# Designing a minibinder against glutathione transferase

The target was glutathione transferase from Gnathostomata.

Target sequence: MANNMTLLWCTFSVPCWRVMIALEEKMLQGYNQTLLDFDKEEHKSTIVMDLNPRAQLPTFKHGDCIVNESYGACMYLENQFRSQGTQMIPEGLAEQALMYQRMFEGQTFYEKLSDVVYYEYYVPQGERHNSAIKRNKDNLAIEIKLWEGYFQKMEAHHFGMRCSSSRCPHTFSYVV

Starting binder sequence: MDPPEWLEKLRRYRKAKNRSDDEYKAELSRIAQKMIDYLERDDSDDDDSDELVELIFELPQVIAAYFLSRR

Predicted complex (target, then binder):
Amino acid sequence: MANNMTLLWCTFSVPCWRVMIALEEKMLQGYNQTLLDFDKEEHKSTIVMDLNPRAQLPTFKHGDCIVNESYGACMYLENQFRSQGTQMIPEGLAEQALMYQRMFEGQTFYEKLSDVVYYEYYVPQGERHNSAIKRNKDNLAIEIKLWEGYFQKMEAHHFGMRCSSSRCPHTFSYVV
Amino acid sequence: MDPPEWLEKLRRYRKAKNRSDDEYKAELSRIAQKMIDYLERDDSDDDDSDELVELIFELPQVIAAYFLSRR
Repeated sequence: MANNMTLLWCTFSVPCWRVMIALEEKMLQGYNQTLLDFDKEEHKSTIVMDLNPRAQLPTFKHGDCIVNESYGACMYLENQFRSQGTQMIPEGLAEQALMYQRMFEGQTFYEKLSDVVYYEYYVPQGERHNSAIKRNKDNLAIEIKLWEGYFQKMEAHHFGMRCSSSRCPHTFSYVV
Repeated sequence: MDPPEWLEKLRRYRKAKNRSDDEYKAELSRIAQKMIDYLERDDSDDDDSDELVELIFELPQVIAAYFLSRR
């Protein structure tokens, strides 16, 4: 069912989860999976670098199509396999605009989360500062409060509304 | 977690349809508040980062369970 499809991924990776959830929602199974060890820097190996010059996971390929941004891969999977599985893109234009907004906001959230979680991986010891750590933590806390507000309003906004109810899943709902 | 384990967990959330919208939103608020509490504390243990990471992975699971349970 998932012919000529390859996913390079690692554990404990939110962007990798985005693509795997999309694959599950489109009922795509049997794709080639290569689990890489981030702690051993296997994301910098030639297997990854030949497909993704940023040396980042996930790295997704379907035939000749390489899509290394996780949200882009999700959009590709929806469009390429539109007739099967769960529809992830809403039909209404206003709902689509909100979906794109949440996807970009989801990338913003992930970057702020990464600034906190991966600080010592990315920031050399001689460049580390407690004031930067504090700022990064504060920025992430603000971001989480915004997202909590988004989720708390979903039922109230969908109850009695014409667009998707809280029962109509959107692609942005799977990724934070 | 290997691919089979997280997929089976997601599939179990898909089948767990006995939670109301209020219960899911309360769980999301619980997770979010715990994350905020860790982020705003000064002089936290260095081990607080491991608990924060666990919350980070729990959050998407609850979100996925909410939307999948409504299908």

All structures and changes in binding were computed predictions, unconfirmed by measurement.

## Helix 2 and the binder's ends

The first candidate carried p.Lys25Pro in binder helix 2. Lys25 had formed a salt bridge with target Glu155 and hydrogen bonds with target Gln152. Predicted binding was far weaker. Proline merely rested against Glu155, and binder Ser29 also lost its hydrogen bonds. Lacking both a charge and a backbone NH, proline probably undid the polar contacts and strained the helix.

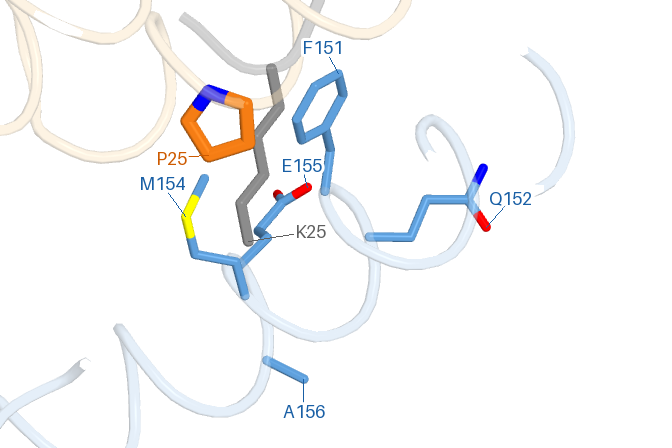
Binder p.Lys25Pro beside target Gln152 and Glu155, with the old side chain gray, the new one orange and target residues blue. Only one of the repeated predictions is pictured each time, with dashes for its possible hydrogen bonds; some don't hold up in repeat predictions, and the text doesn't count them.

The substitution p.Arg71Asn replaced the binder's terminal arginine, which had paired with target Glu25 and hydrogen-bonded to target Thr86. Predicted binding was essentially unchanged, and arginine stayed. Asparagine only grazed target Thr86 and Arg167, suggesting that the terminal salt bridge contributed little here.

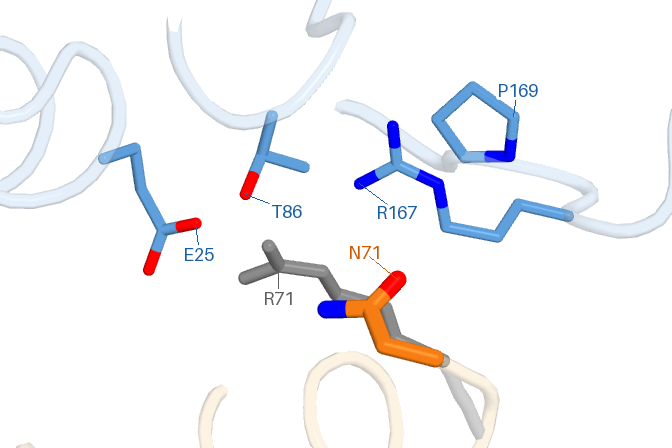
Binder p.Arg71Asn near target Glu25, Thr86 and Arg167.

Next came p.Met1Gln/p.Ile63Tyr/p.Ala64Val/p.Arg71Tyr. Met1 had brushed target Trp9, Ile63 had touched target Phe151 and Val176, Ala64 had lacked a steady partner, and Arg71 had held target Glu25 and Thr86. The set was expected to hurt binding. Tyr63 reached target Met154, Tyr174 and Val175, and Val64 met target Ile21, while Tyr71 lost the polar bonds. No single substitution could be blamed.

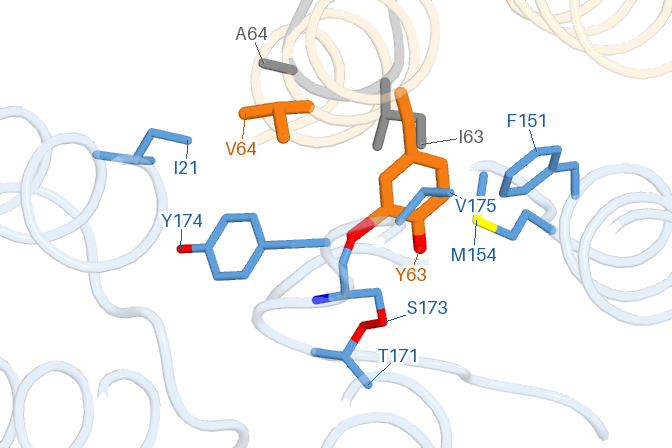
Binder p.Ile63Tyr/p.Ala64Val among target Ile21, Phe151, Met154 and Tyr174.

Binder Leu28 lay against target Phe151 before p.Leu28Pro. This candidate was predicted to bind much more weakly. It could not be placed reliably on the target, plausibly because proline disrupted helix 2.

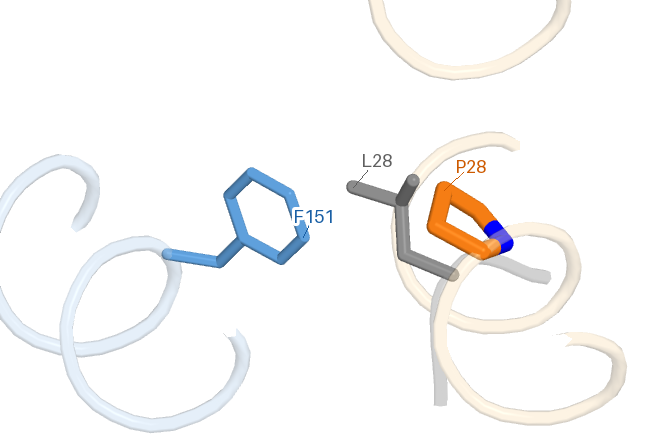
Binder p.Leu28Pro beside target Phe151.

## Helix 1 and the end of helix 2

In binder helix 1, p.Trp6Phe shrank a ring that had contacted target Trp17, Met20 and Ile21. The change was predicted to boost binding and was carried forward. Phenylalanine kept Trp17 and Ile21, while binder Leu7 took over Met20. The smaller ring may have let the helix settle more comfortably on this hydrophobic patch.

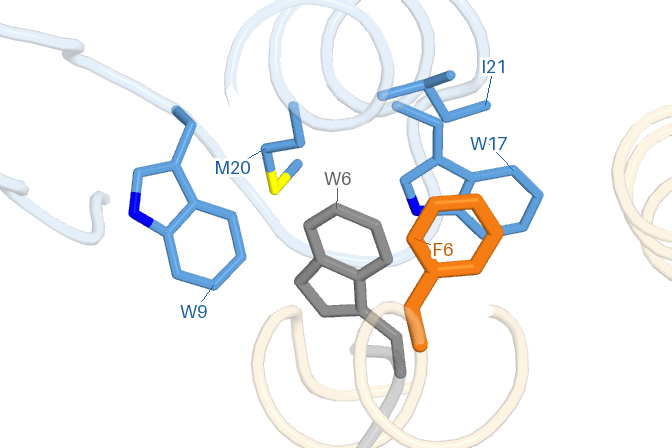
Binder p.Trp6Phe beside target Trp17, Met20 and Ile21.

The candidate p.Phe6Leu/p.Leu39Trp/p.Ser44Arg/p.Ile63Val altered that ring again. Leu39 had nestled against target Lys137, Leu140 and Ala141, Ile63 had touched target Phe151, and Ser44 had made no lasting contact. Predicted binding fell sharply. No dependable arrangement emerged, so crowding at position 39 and lost packing at 6 and 63 remained only possibilities.

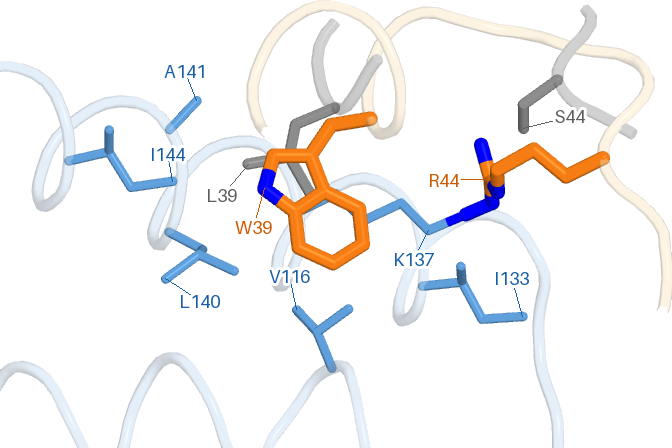
Binder p.Leu39Trp/p.Ser44Arg near target Lys137, Leu140 and Ala141.

With p.Phe6Tyr/p.Ser29Glu/p.Leu39Phe/p.Glu40Tyr, the same packing residues at 6 and 39 changed alongside Ser29, hydrogen-bonded to target Glu148 and Gln152, and Glu40, paired with target Lys145. The result was far inferior by the score. The binder shifted, Tyr6 hydrogen-bonded to target Tyr31, and Glu29 found no steady partner. Losing the polar links at 29 and 40 may have contributed.

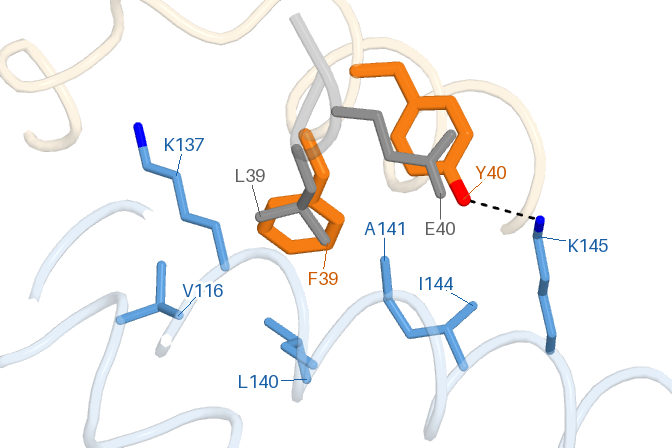
Binder p.Leu39Phe/p.Glu40Tyr near target Leu140, Ala141 and Lys145.

## Helix 3 and the start of helix 1

Binder Ile56 touched target Leu113 and Val117, and p.Ile56Met gave it an unbranched side chain. This candidate was predicted to bind more tightly and became the best design so far. Methionine kept both partners, while binder Leu52, Leu59 and Pro60 gained contacts with target Val117, Phe151 and Val14, respectively. Its flexibility probably improved the seating of helix 3.

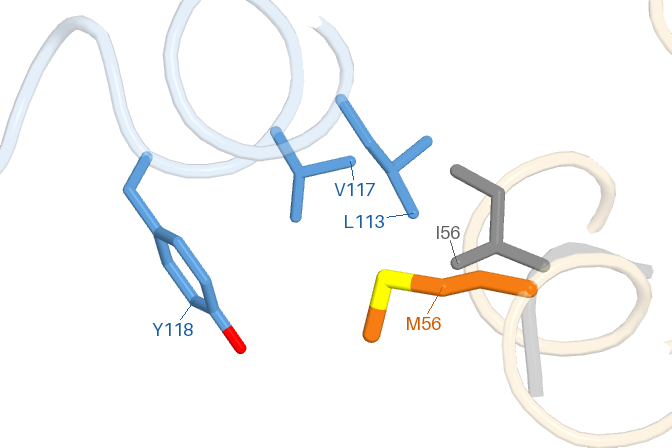
Binder p.Ile56Met beside target Leu113 and Val117.

At the start of helix 1, p.Pro3Arg replaced a proline resting on target Trp9 and Met20. It was expected to hurt binding badly. Arginine kept those partners and hydrogen-bonded to target Tyr31, but distant binder Lys25 lost its hydrogen bonds to target Gln152. The local contacts did not explain the decline; perhaps proline's rigidity had helped position the helix.

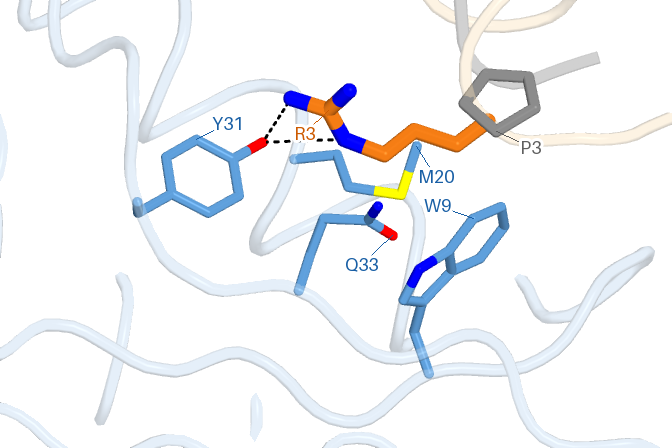
Binder p.Pro3Arg near target Trp9, Met20 and Tyr31.

The set p.Leu59Pro/p.Ala64Glu/p.Phe67Tyr/p.Leu68Met lay within helix 3. Leu59 had contacted target Phe109 and Phe151, and Phe67 target Met154 and Ala156, while Ala64 and Leu68 had skimmed target Ile21 and Glu25. Predicted binding was much weaker. The binder moved, leaving none of the new residues in steady contact. A helix-breaking proline and a charge beside a hydrophobic surface were both plausible causes.

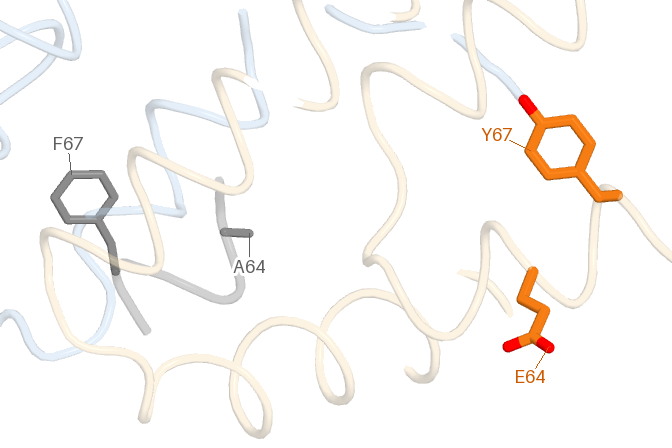
Binder p.Ala64Glu/p.Phe67Tyr, with the old binder overlaid on the new placement and no target residue near enough to draw.

Binder Pro60 sat against target Val14 and Trp17 before p.Pro60Met. Predicted binding stayed about level, and the substitution was set aside. Methionine additionally reached target Arg18, Ile21 and Val176, a reminder that broader contact need not improve a design.

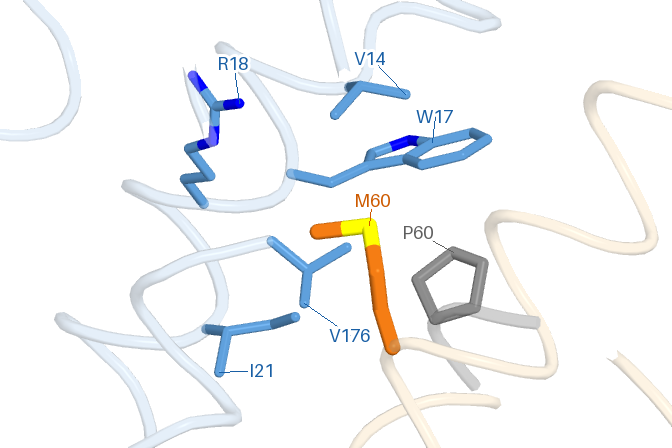
Binder p.Pro60Met among target Val14, Trp17, Ile21 and Val176.

## The edges of the interface

In p.Met1Ala/p.Gln33Arg/p.Leu39Asp/p.Asp43Leu, only Leu39 had been closely engaged, with target Lys137, Leu140 and Ala141; the others had made glancing contacts. The combination was predicted to diminish binding greatly. Its placement was uncertain. Forcing aspartate into a nonpolar contact would be costly, although that substitution was not tested alone.

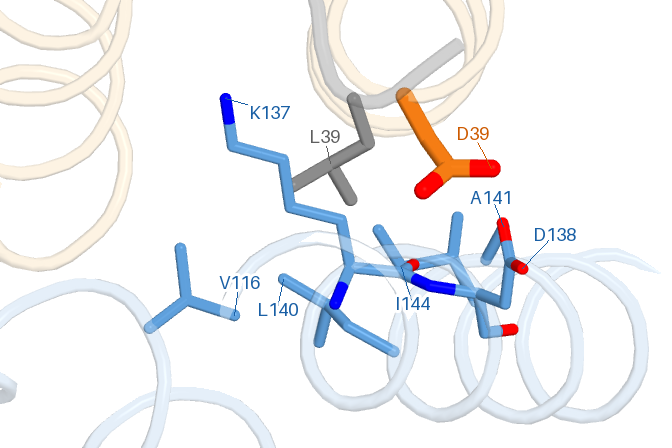
Binder p.Leu39Asp near target Lys137, Leu140 and Ala141.

Binder Arg71, still paired with target Glu25 and touching target Thr86, changed again in p.Arg71Gln. This candidate was predicted to bind more weakly. Glutamine only brushed target Arg167, and binder Lys25 lost a backbone hydrogen bond to target Gln152. Since asparagine had shed the same salt bridge without penalty in the starting design, that loss alone was a poor explanation.

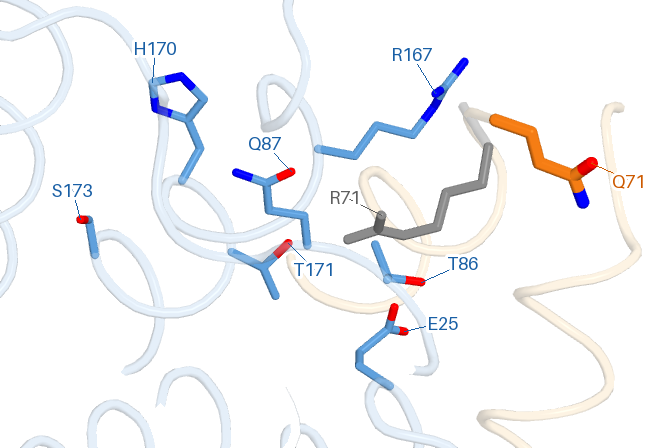
Binder p.Arg71Gln near target Glu25, Thr86 and Arg167.

## Across the three helices

The next candidate was p.Leu10Tyr/p.Leu59Tyr/p.Pro60Met/p.Leu68Phe. Leu10 had touched target Ile21, Leu59 target Phe109 and Phe151, and Pro60 target Val14 and Trp17, while Leu68 had grazed target Glu25. Predicted binding was stronger, and all four substitutions were kept.

Both tyrosines preserved the old packing and added hydrogen bonds, Tyr10 to target Glu25 and Tyr59 to target Glu148. Met60 reached target Val176, and Phe68 lay against target Glu25, Thr86, Met88 and Phe172. Tyrosine plausibly suited places where hydrophobic surface bordered a carboxylate. Because Met60 alone had been neutral, the gain probably required at least one of the aromatic substitutions.

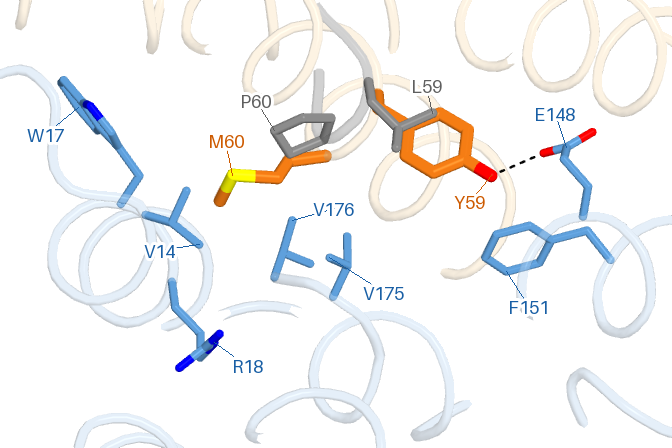
Binder p.Leu59Tyr/p.Pro60Met among target Val14, Trp17, Glu148 and Phe151.

In helix 2, p.Ile36Leu moved the branch of a side chain touching target Ile144 and Lys145. It was expected neither to help nor to hurt, so isoleucine remained. Leucine kept both partners and added target Ala141, suggesting that either shape fitted.

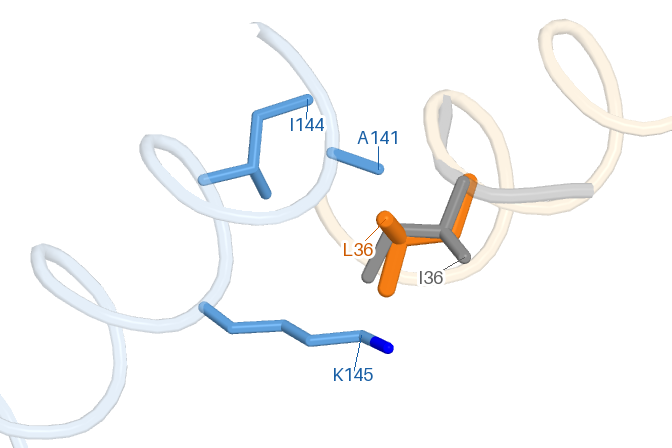
Binder p.Ile36Leu beside target Ala141, Ile144 and Lys145.

Before p.Tyr10Leu/p.Leu28Glu/p.Ser49Leu/p.Arg71Phe, Tyr10 engaged target Ile21, Glu24 and Glu25, Leu28 target Phe151, Ser49 target Val117, and Arg71 target Thr86 and Gln87. The candidate was comparable by the score and was not adopted. The binder shifted, and both new leucines made only faint contact. Glu28 hydrogen-bonded to target Gln152 but approached the like-charged target Glu148, while Phe71 met target His158. Gains and losses may have cancelled.

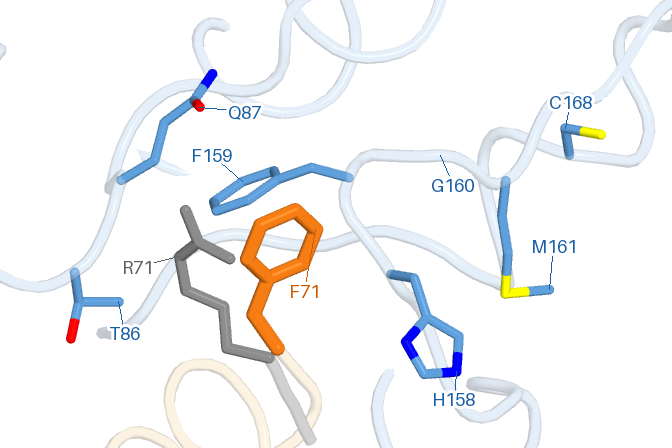
Binder p.Arg71Phe near target Thr86, Gln87 and His158.

The set p.Phe6Tyr/p.Leu28Phe/p.Ala32Met/p.Leu39Phe enlarged four side chains. Phe6 had contacted target Trp17 and Ile21, Leu28 target Phe151, Ala32 target Glu148, and Leu39 the patch around target Leu140. Together they were predicted to diminish binding. In the displaced binder, Tyr6 reached target Phe12, Phe28 target Trp147, Met32 target Ile144, and Phe39 target Leu113 and Val116. The combined bulk may have prevented the earlier fit.

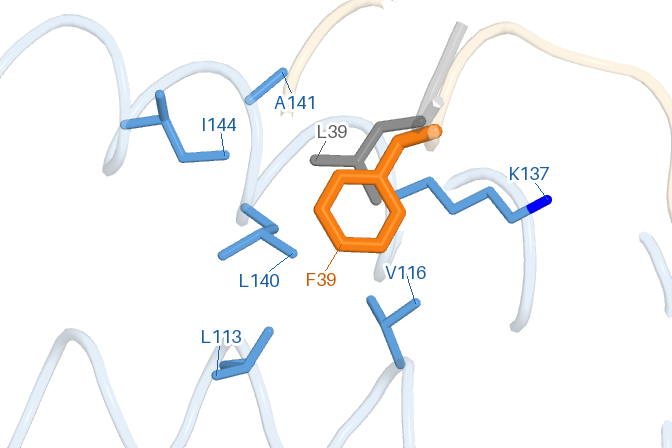
Binder p.Leu39Phe near target Leu113, Val116 and Leu140.

Binder Val53 touched target Phe12 and Val117 before p.Val53Leu. Predicted binding hardly changed, and valine was retained. Leucine met the same partners, so its extra carbon apparently offered little.

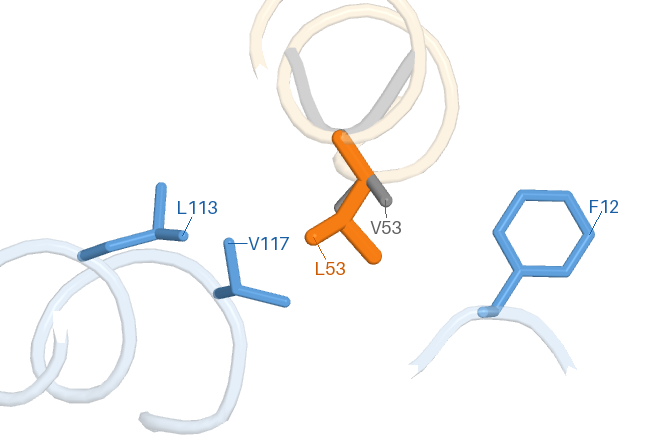
Binder p.Val53Leu beside target Phe12 and Val117.

## The whole interface

The best design overall carried p.Trp6Phe/p.Leu10Tyr/p.Ile56Met/p.Leu59Tyr/p.Pro60Met/p.Leu68Phe and was predicted to bind far more tightly than the starting binder.

Final binder sequence: MDPPEFLEKYRRYRKAKNRSDDEYKAELSRIAQKMIDYLERDDSDDDDSDELVELMFEYMQVIAAYFFSRR

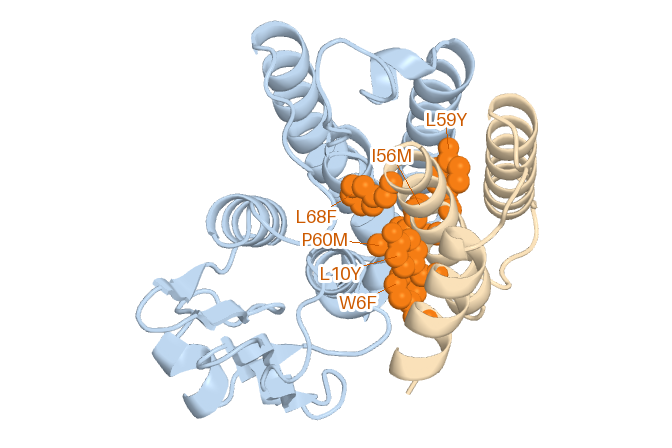
The final complex, with the target pale blue, the binder pale orange and side chains that differ from the start as orange spheres.

The predictions favored well-fitted hydrophobic side chains bordered by polar links. The clearest preferences were phenylalanine at binder position 6, against target Trp17 and Ile21, and flexible methionine at 56, against target Phe109 and Leu113. Binder Tyr10 and Tyr59, hydrogen-bonding to target Glu25 and Glu148, were supported as a group with hydrophobic Met60 and Phe68.

The favored design also kept binder Pro3 on target Trp9, Lys25 at target Gln152, Leu28 on target Phe151 and Leu39 beside target Leu140. Binder Arg11, Arg14 and Glu40 supplied opposite charges for target Glu24, Glu25 and Lys145, and positions 36 and 53 tolerated leucine.

The predictions disfavored proline at binder positions 25 and 28, arginine at 3 and glutamine at 71. Every candidate with an aromatic or acidic residue at 39 also fared worse, although each carried other substitutions too.